Substitutions in a minibinder for a bacterial GIY-YIG domain protein

The target is a bacterial GIY-YIG domain-containing protein: MTAPAVKRPWYVYILACSDTTFYVGITPDLVEREKKHNTGKASYYTRVRLPVKMVYAEAQPDHSSARKREMELKRWRRDRKAALVASACNLLRA

The starting minibinder, our first baseline, is: QVTIEDLIEKYGIDGAEEFEDLFEEYRLSRRERLYLLRRMRRIAERNDPDEAYARMERLFEEFIRRRNQ

Here is the predicted structure of the unmutated complex.
């Protein structure tokens, strides 16, 4: 496959929503995406549960890898996601 | 005309905003973006949101593969 014009890692992230639920997503730019969620223009789920705060991030080598991980995390119950947020895997804990 | 906001708002495709990042990453022209968005709308109309997102990803990847020959 030919390379994209810009190649960069994608991140899998978790937002803590105002109703204490978690939203799982992926992005190449964590700061931009958190801001966009808080404008209400990134997702219907988060728009009605503002404000949101990014509480977890992990890096993946590309979009496909990030998407597979996102799908896995979306199947997890809340308490398992909360454990991941507290874990050493979380880039935001450094 | 079809937009990423339409996919999110009208069809409930959470995460479709990542395609804006991908469109920019590959510097797709307006014509290329419209081509993809029209097909993504068709996918969204025919599939559950999660399956629709997965199909949109495959569509995008196939498009890029052919574009970069």
């Amino acid at each position: 496959m030919t390379a994209p014009a810009v190649k960069r890692p994608w991140y899998v992230y978790i937002l803590a929503c105002s109703d204490t639920t978690f939203y799982v997503g992926i992005t190449p730019d964590l700061v931009e995406r958190e801001k966009k969620h808080n404008t209400g223009k990134a997702s219907y789920y988060t728009r009605v549960r503002l404000p949101v705060k990014m509480v977890y991030a992990e890096a993946q080598p590309d979009h496909s890898s990030a998407r597979k991980r996102e799908m896995e995390l979306k199947r997890w119950r809340r308490d398992r996601k909360a454990a991941l947020v507290a874990s050493a895997c979380n880039l935001l804990r450094a | 005309q079809v937009t990423i906001e339409d996919l999110i708002e009208k069809y409930g495709i959470d995460g479709a905003e990542e395609f804006e990042d991908l469109f920019e990453e590959y510097r797709l022209s307006r014509r290329e973006r419209l081509y993809l968005l029209r097909r993504m709308r068709r996918i969204a109309e025919r599939n559950d949101p999660d399956e629709a997102y997965a199909r949109m990803e495959r569509l995008f990847e196939e498009f890029i593969r052919r574009r970069n020959q």

Every structure and binding effect here is computed, not measured.

Binder glutamate 17 to methionine, glutamate 18 to phenylalanine and glutamate 61 to glutamine: keep or toss, binding-wise? Glu17 rests on the target's Ala42, Glu18 lies against its Trp10 and Ile26 near Glu70, and Glu61 makes no lasting contact.

Toss; predicted binding worsens, and the variant cannot be placed reliably. This part of the second helix may need polar side chains, but no substitution is isolated.

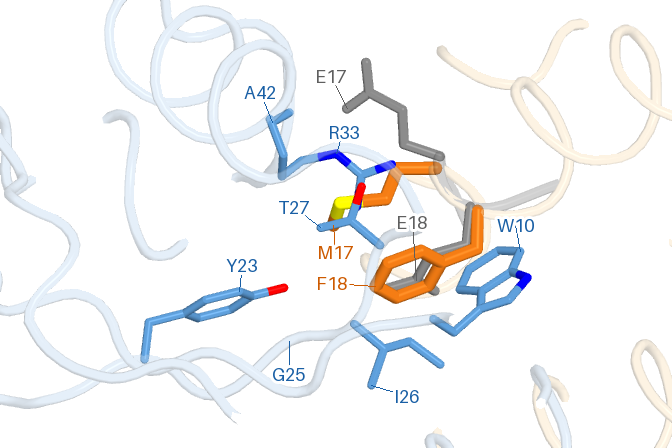
Binder Met17 and Phe18, overlaid on the earlier pose near target Trp10, Ile26 and Ala42, with old side chains gray, new ones orange and target residues blue. The close-ups each come from a single predicted structure, whose polar contacts are dashed; the description keeps to bonds found in a majority of the models.

Binder Ile8, in the first helix, touches the target's Ser43, while Ile64 grazes its Thr2. Does changing isoleucine 8 to leucine and isoleucine 64 to valine reduce affinity?

Yes, predicted affinity decreases, and the binding position becomes uncertain. Both substitutions preserve hydrophobicity, so shape may matter at one or both sites.

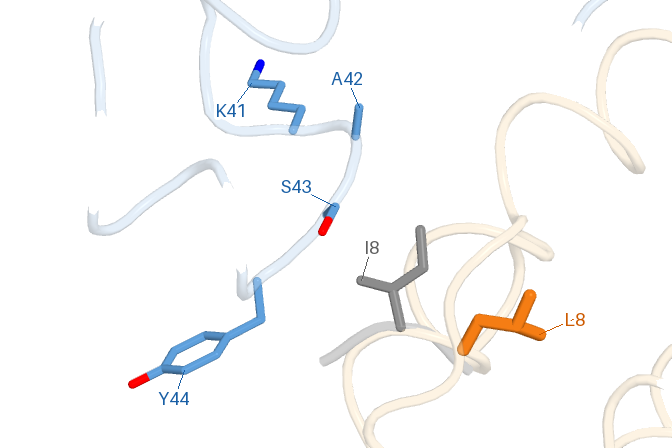
Binder Leu8, overlaid on the earlier pose beside target Lys41 to Tyr44.

Does binder isoleucine 8 to valine, alone at that Ser43 contact, cost us anything?

No cost; modelled binding holds, and the baseline stays. Val8 touches the target's Ala42 and Ser43. Valine branches near the backbone as isoleucine does, which may be all this loop needs.

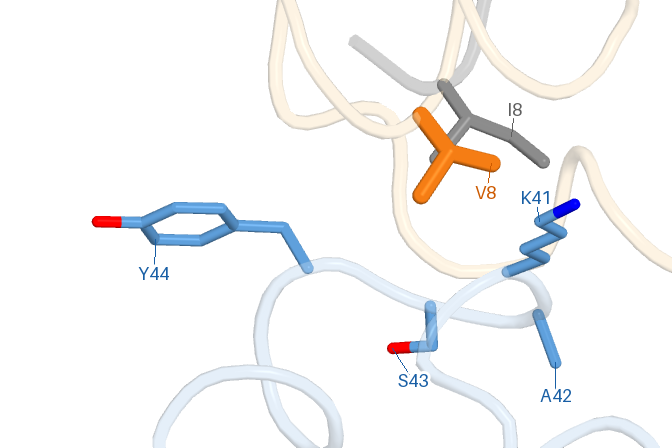
Isoleucine 8 to valine in the binder, beside target Ala42 and Ser43.

Binder Tyr53, in the fourth helix, leans on the target's Arg67. Would you keep a tyrosine 53 to leucine variant or drop it?

Either way; predicted binding hardly shifts, so Tyr53 stays. Leu53 makes no stable contact, and binder Glu18 leaves the target's Ile26. Gains elsewhere may compensate, including hydrogen bonds from Glu18 to target His63 and from binder Asp14 to the backbone of target Tyr44.

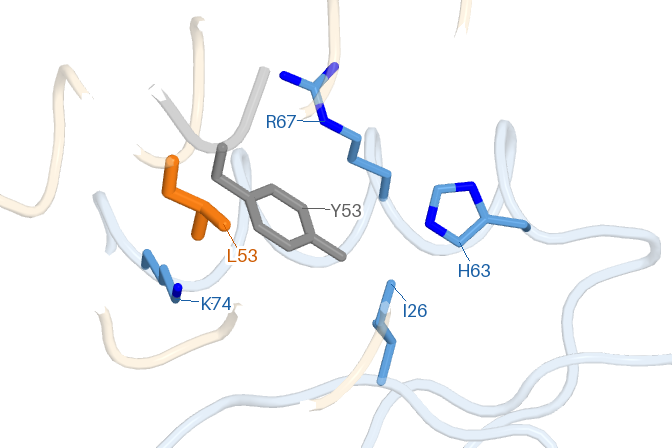
Tyrosine 53 to leucine in the binder, with target His63 and Arg67.

Binder aspartate 21 to methionine with glutamate 25 to aspartate: keep or toss? Asp21 sits on the target's Pro28, near Glu32, and forms a salt bridge with Arg33. Glu25 pairs with the target's Arg8.

Toss; computed binding worsens, with no dependable arrangement of the complex. Removing one charge and shortening the reach of another could weaken both salt bridges.

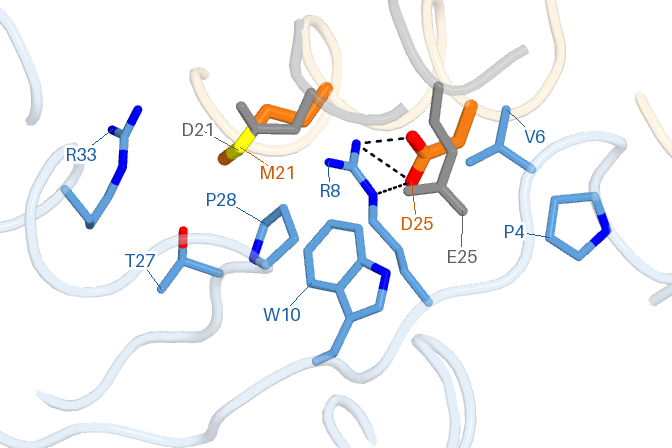
Binder Met21 and Asp25, with target Arg8, Pro28 and Arg33.

Do binder leucine 22 to threonine, glutamate 25 to methionine and asparagine 68 to aspartate reduce affinity? Leu22 nestles against the target's Trp10 and His63, Glu25 pairs with its Arg8, and Asn68 brushes its Thr2 and Ala3.

Yes, affinity is predicted to fall, and the docking is unclear. Losing leucine's nonpolar surface or glutamate's charge could explain this, though the effects cannot be separated.

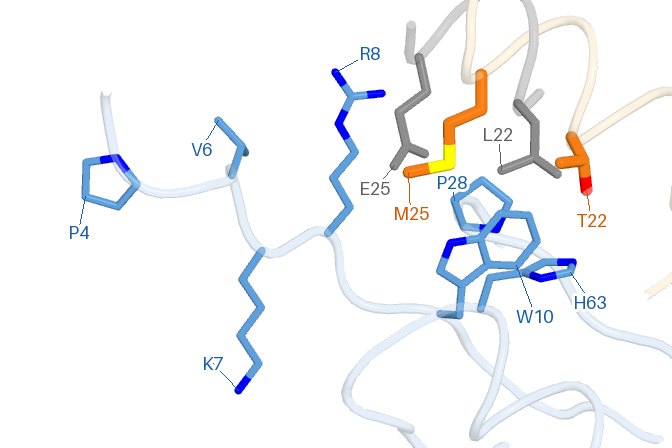
Binder Thr22 and Met25, with target Arg8, Trp10 and His63.

Do binder glutamate 18 to glutamine, arginine 27 to glycine and tyrosine 53 to phenylalanine cost us binding? Glu18 lies on the target's Trp10 and Ile26 near the like-charged Glu70, the loop residue Arg27 touches its Ala5, and Tyr53 meets its Arg67.

No, predicted binding improves, and this variant becomes the baseline. Gln18 stays on Ile26 and hydrogen-bonds to His63, Gly27 has no lasting contact, and Phe53 remains on Arg67. The binder's first helix also gains contact with target Lys41 and Ala42. Relieving repulsion from Glu70 is a plausible cause, but the credit belongs to the set.

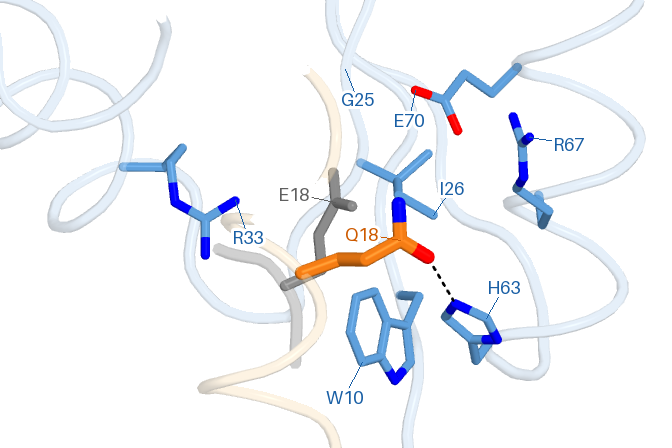
Glutamate 18 to glutamine in the binder, with target Ile26, His63 and Glu70.

Would you keep or drop binder glutamate 5 to tryptophan with aspartate 21 to isoleucine? In this baseline Glu5 forms a salt bridge with the target's Lys41, and Asp21 forms one with its Arg33 while touching Trp10 and Pro28.

Drop it; modelled binding suffers greatly. Trp5 lies on the target's Gly40, Lys41 and Arg47, and Ile21 on its Trp10, Thr27, Pro28 and Arg33. The broader packing apparently cannot replace the lost charge pairing.

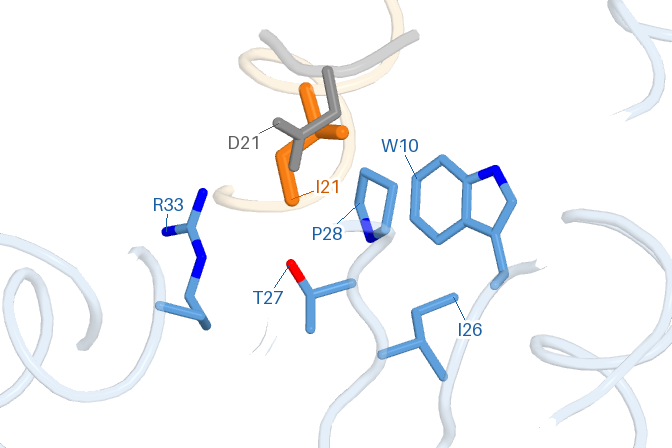
Aspartate 21 to isoleucine in the binder, with target Trp10, Pro28 and Arg33.

Binder leucine 22 to isoleucine, where leucine meets the target's Trp10 and His63: keep or toss?

Toss; predicted binding is far worse, and no trustworthy placement emerges. The side chains are equal in size, so isoleucine's earlier branch probably fits these rings, or the binder's helix, less well.

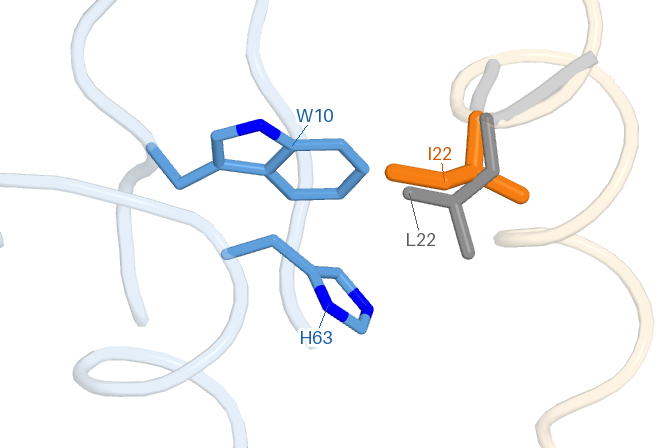
Leucine 22 to isoleucine in the binder, with target Trp10 and His63.

Does binder leucine 22 to alanine, at the same Trp10 and His63 contact, reduce affinity?

Yes, computed affinity drops sharply, and the complex is again poorly defined. Alanine suits helices but probably cannot reach the rings. Taken with isoleucine, this suggests that both leucine's bulk and its shape matter.

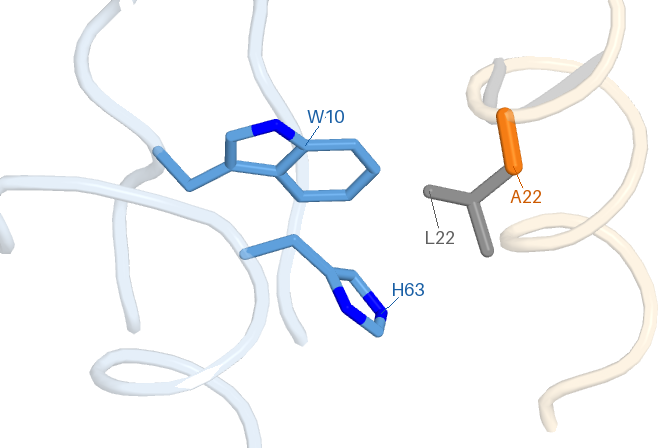
Binder Ala22, overlaid on the earlier pose beside target Trp10 and His63.

Binder Tyr26, at the end of the second helix, now rests on the target's Ala5. Does tyrosine 26 to phenylalanine cost us anything?

Yes, some predicted binding is lost. Phe26 only skims the target's Ala3 and Ala5. The hydroxyl may help seat the ring, although no hydrogen bond to the target accounts for it.

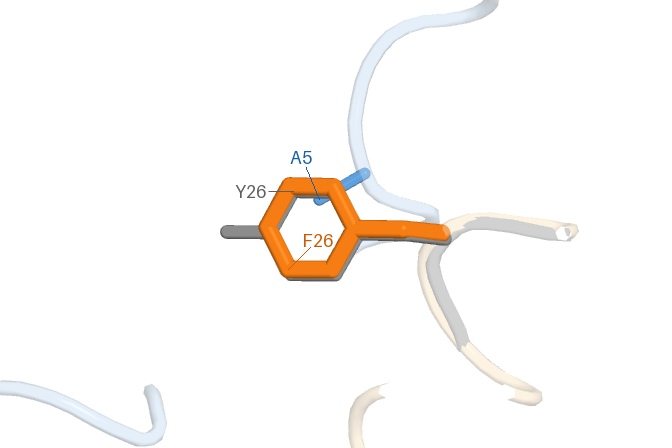
Tyrosine 26 to phenylalanine in the binder, beside target Ala5.

Would you keep or drop binder isoleucine 8 to valine with glycine 12 to proline? Ile8 touches the target's Ala42 and Ser43, and Gly12, in a loop, just reaches its Tyr44.

Keep it; modelled binding improves, giving a new baseline. Pro12 settles against Tyr44, and Val8 retains its packing while forming a hydrogen bond between its backbone and Tyr44's. Binder Glu5 gains a salt bridge to target Lys36, though binder Asp14 loses its hydrogen bonds to target Ser43, Tyr44 and Tyr45. Proline packs well on aromatic rings and stiffens loops. Since valine alone was neutral in the starting design, proline is the likelier contributor, but it is not tested separately.

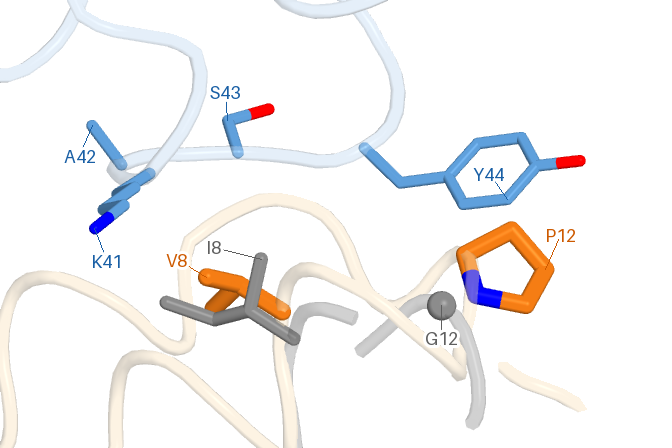
Binder Val8 and Pro12, beside target Ala42, Ser43 and Tyr44.

Binder alanine 16 to leucine, at a second-helix position with no steady hold on the target: keep or toss?

Keep; predicted binding improves, and the baseline now includes Leu16. It too stays off the target, while binder Glu25 gains contact with target Pro4. The contacts do not really explain the gain; leucine may steady the binder's own fold.

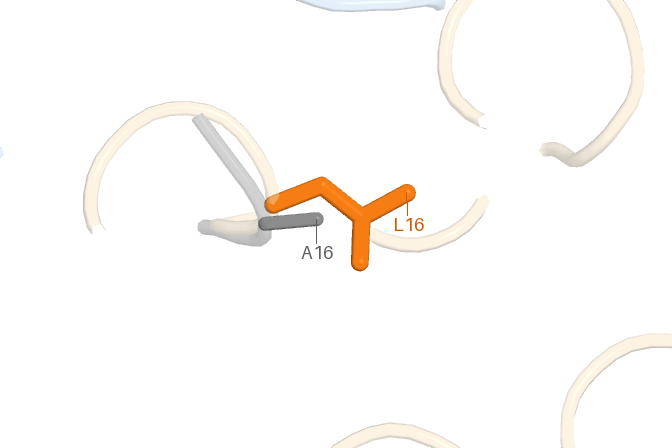
Alanine 16 to leucine in the binder, with no target residue close enough to draw.

Do binder aspartate 21 to tyrosine and phenylalanine 53 to aspartate reduce affinity? Asp21 touches the target's Trp10 and Pro28, hydrogen-bonds to Thr27 and pairs with Arg33. Phe53 lies on the target's Arg67.

Yes, expected affinity falls steeply, leaving no convincing bound structure. Tyrosine may crowd the site as well as removing its charge, and Asp53 could contribute too. Every replacement of Asp21 has fared poorly, though always alongside another substitution.

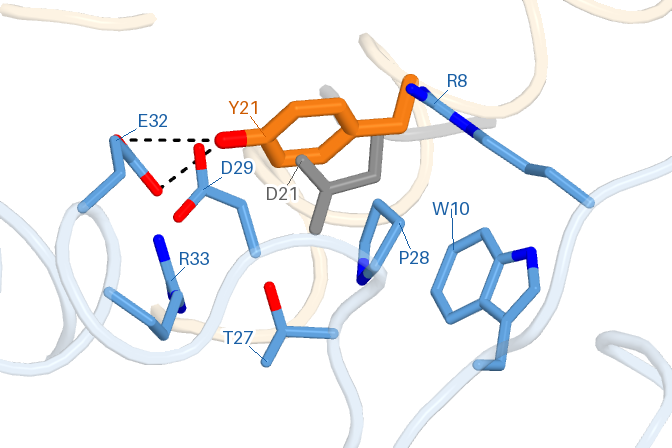
Aspartate 21 to tyrosine in the binder, with target Trp10, Thr27, Pro28 and Arg33.

Binder Gly27 is only in glancing contact with the target's Ala5. Does changing glycine 27 back to arginine cost us binding?

No cost; computed binding holds, and Gly27 stays in the baseline. Arg27 regains contact with Ala5 to no evident benefit, suggesting that glycine contributed little to the earlier improvement.

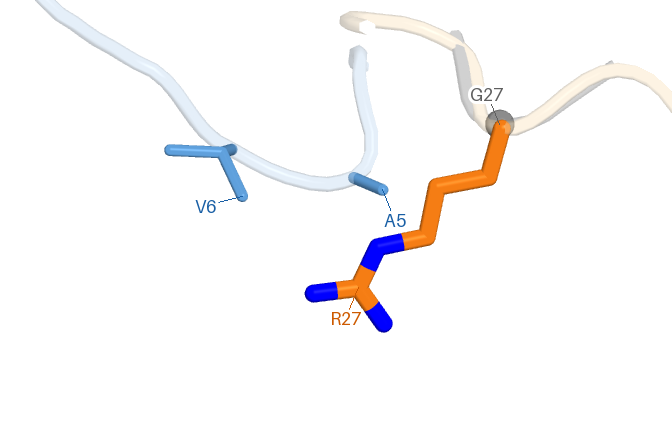
Glycine 27 to arginine in the binder, near target Ala5 and Val6.

Would you keep or drop binder lysine 10 to aspartate with glutamate 20 to tyrosine? Lys10 grazes the target's Tyr44, and Glu20 forms a salt bridge with its Lys36.

Drop it; predicted binding suffers badly, and the binder's position is unresolved. Losing the Lys36 pairing is a likely cause, though reversing the charge at position 10 could also unsettle the binder.

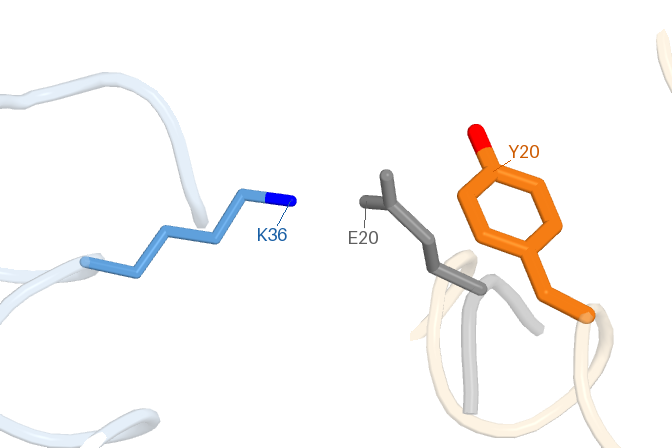
Glutamate 20 to tyrosine in the binder, beside target Lys36.

The best design carries Val8, Pro12, Leu16, Gln18, Gly27 and Phe53, and is predicted to bind far better than the start, with a confidently modelled interface: QVTIEDLVEKYPIDGLEQFEDLFEEYGLSRRERLYLLRRMRRIAERNDPDEAFARMERLFEEFIRRRNQ

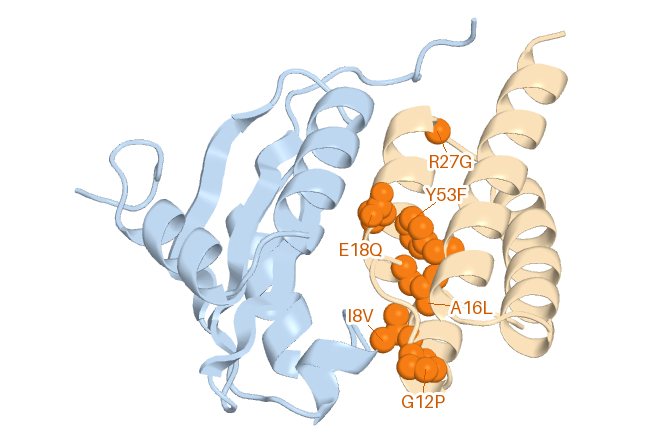
The final complex, with the target pale blue, the binder pale orange and side chains that differ from the start as orange spheres.

What does this target want from a binder? The predictions favor a largely polar second helix with leucine at position 22, against the target's Trp10 and His63. Around it, they favor neutral Gln18 hydrogen-bonding to target His63 and Glu70, Glu17 meeting target Tyr23, and Glu25 and Tyr26 holding the target's N-terminal stretch. Acidic side chains at binder positions 5 and 20 face target Lys36, while those at 21 and 57 pair with Arg33 and Arg67. Val8 and Pro12 suit the target's Ala42 to Tyr44 loop, and Leu16 appears to help indirectly. Position 27 accepts glycine or arginine, and position 53 tolerates tyrosine, phenylalanine or leucine.

The predictions argue most directly against reshaping or shrinking Leu22 and removing Tyr26's hydroxyl. They also discourage trading the interface acids for hydrophobic or aromatic side chains, although that evidence comes from combined substitutions.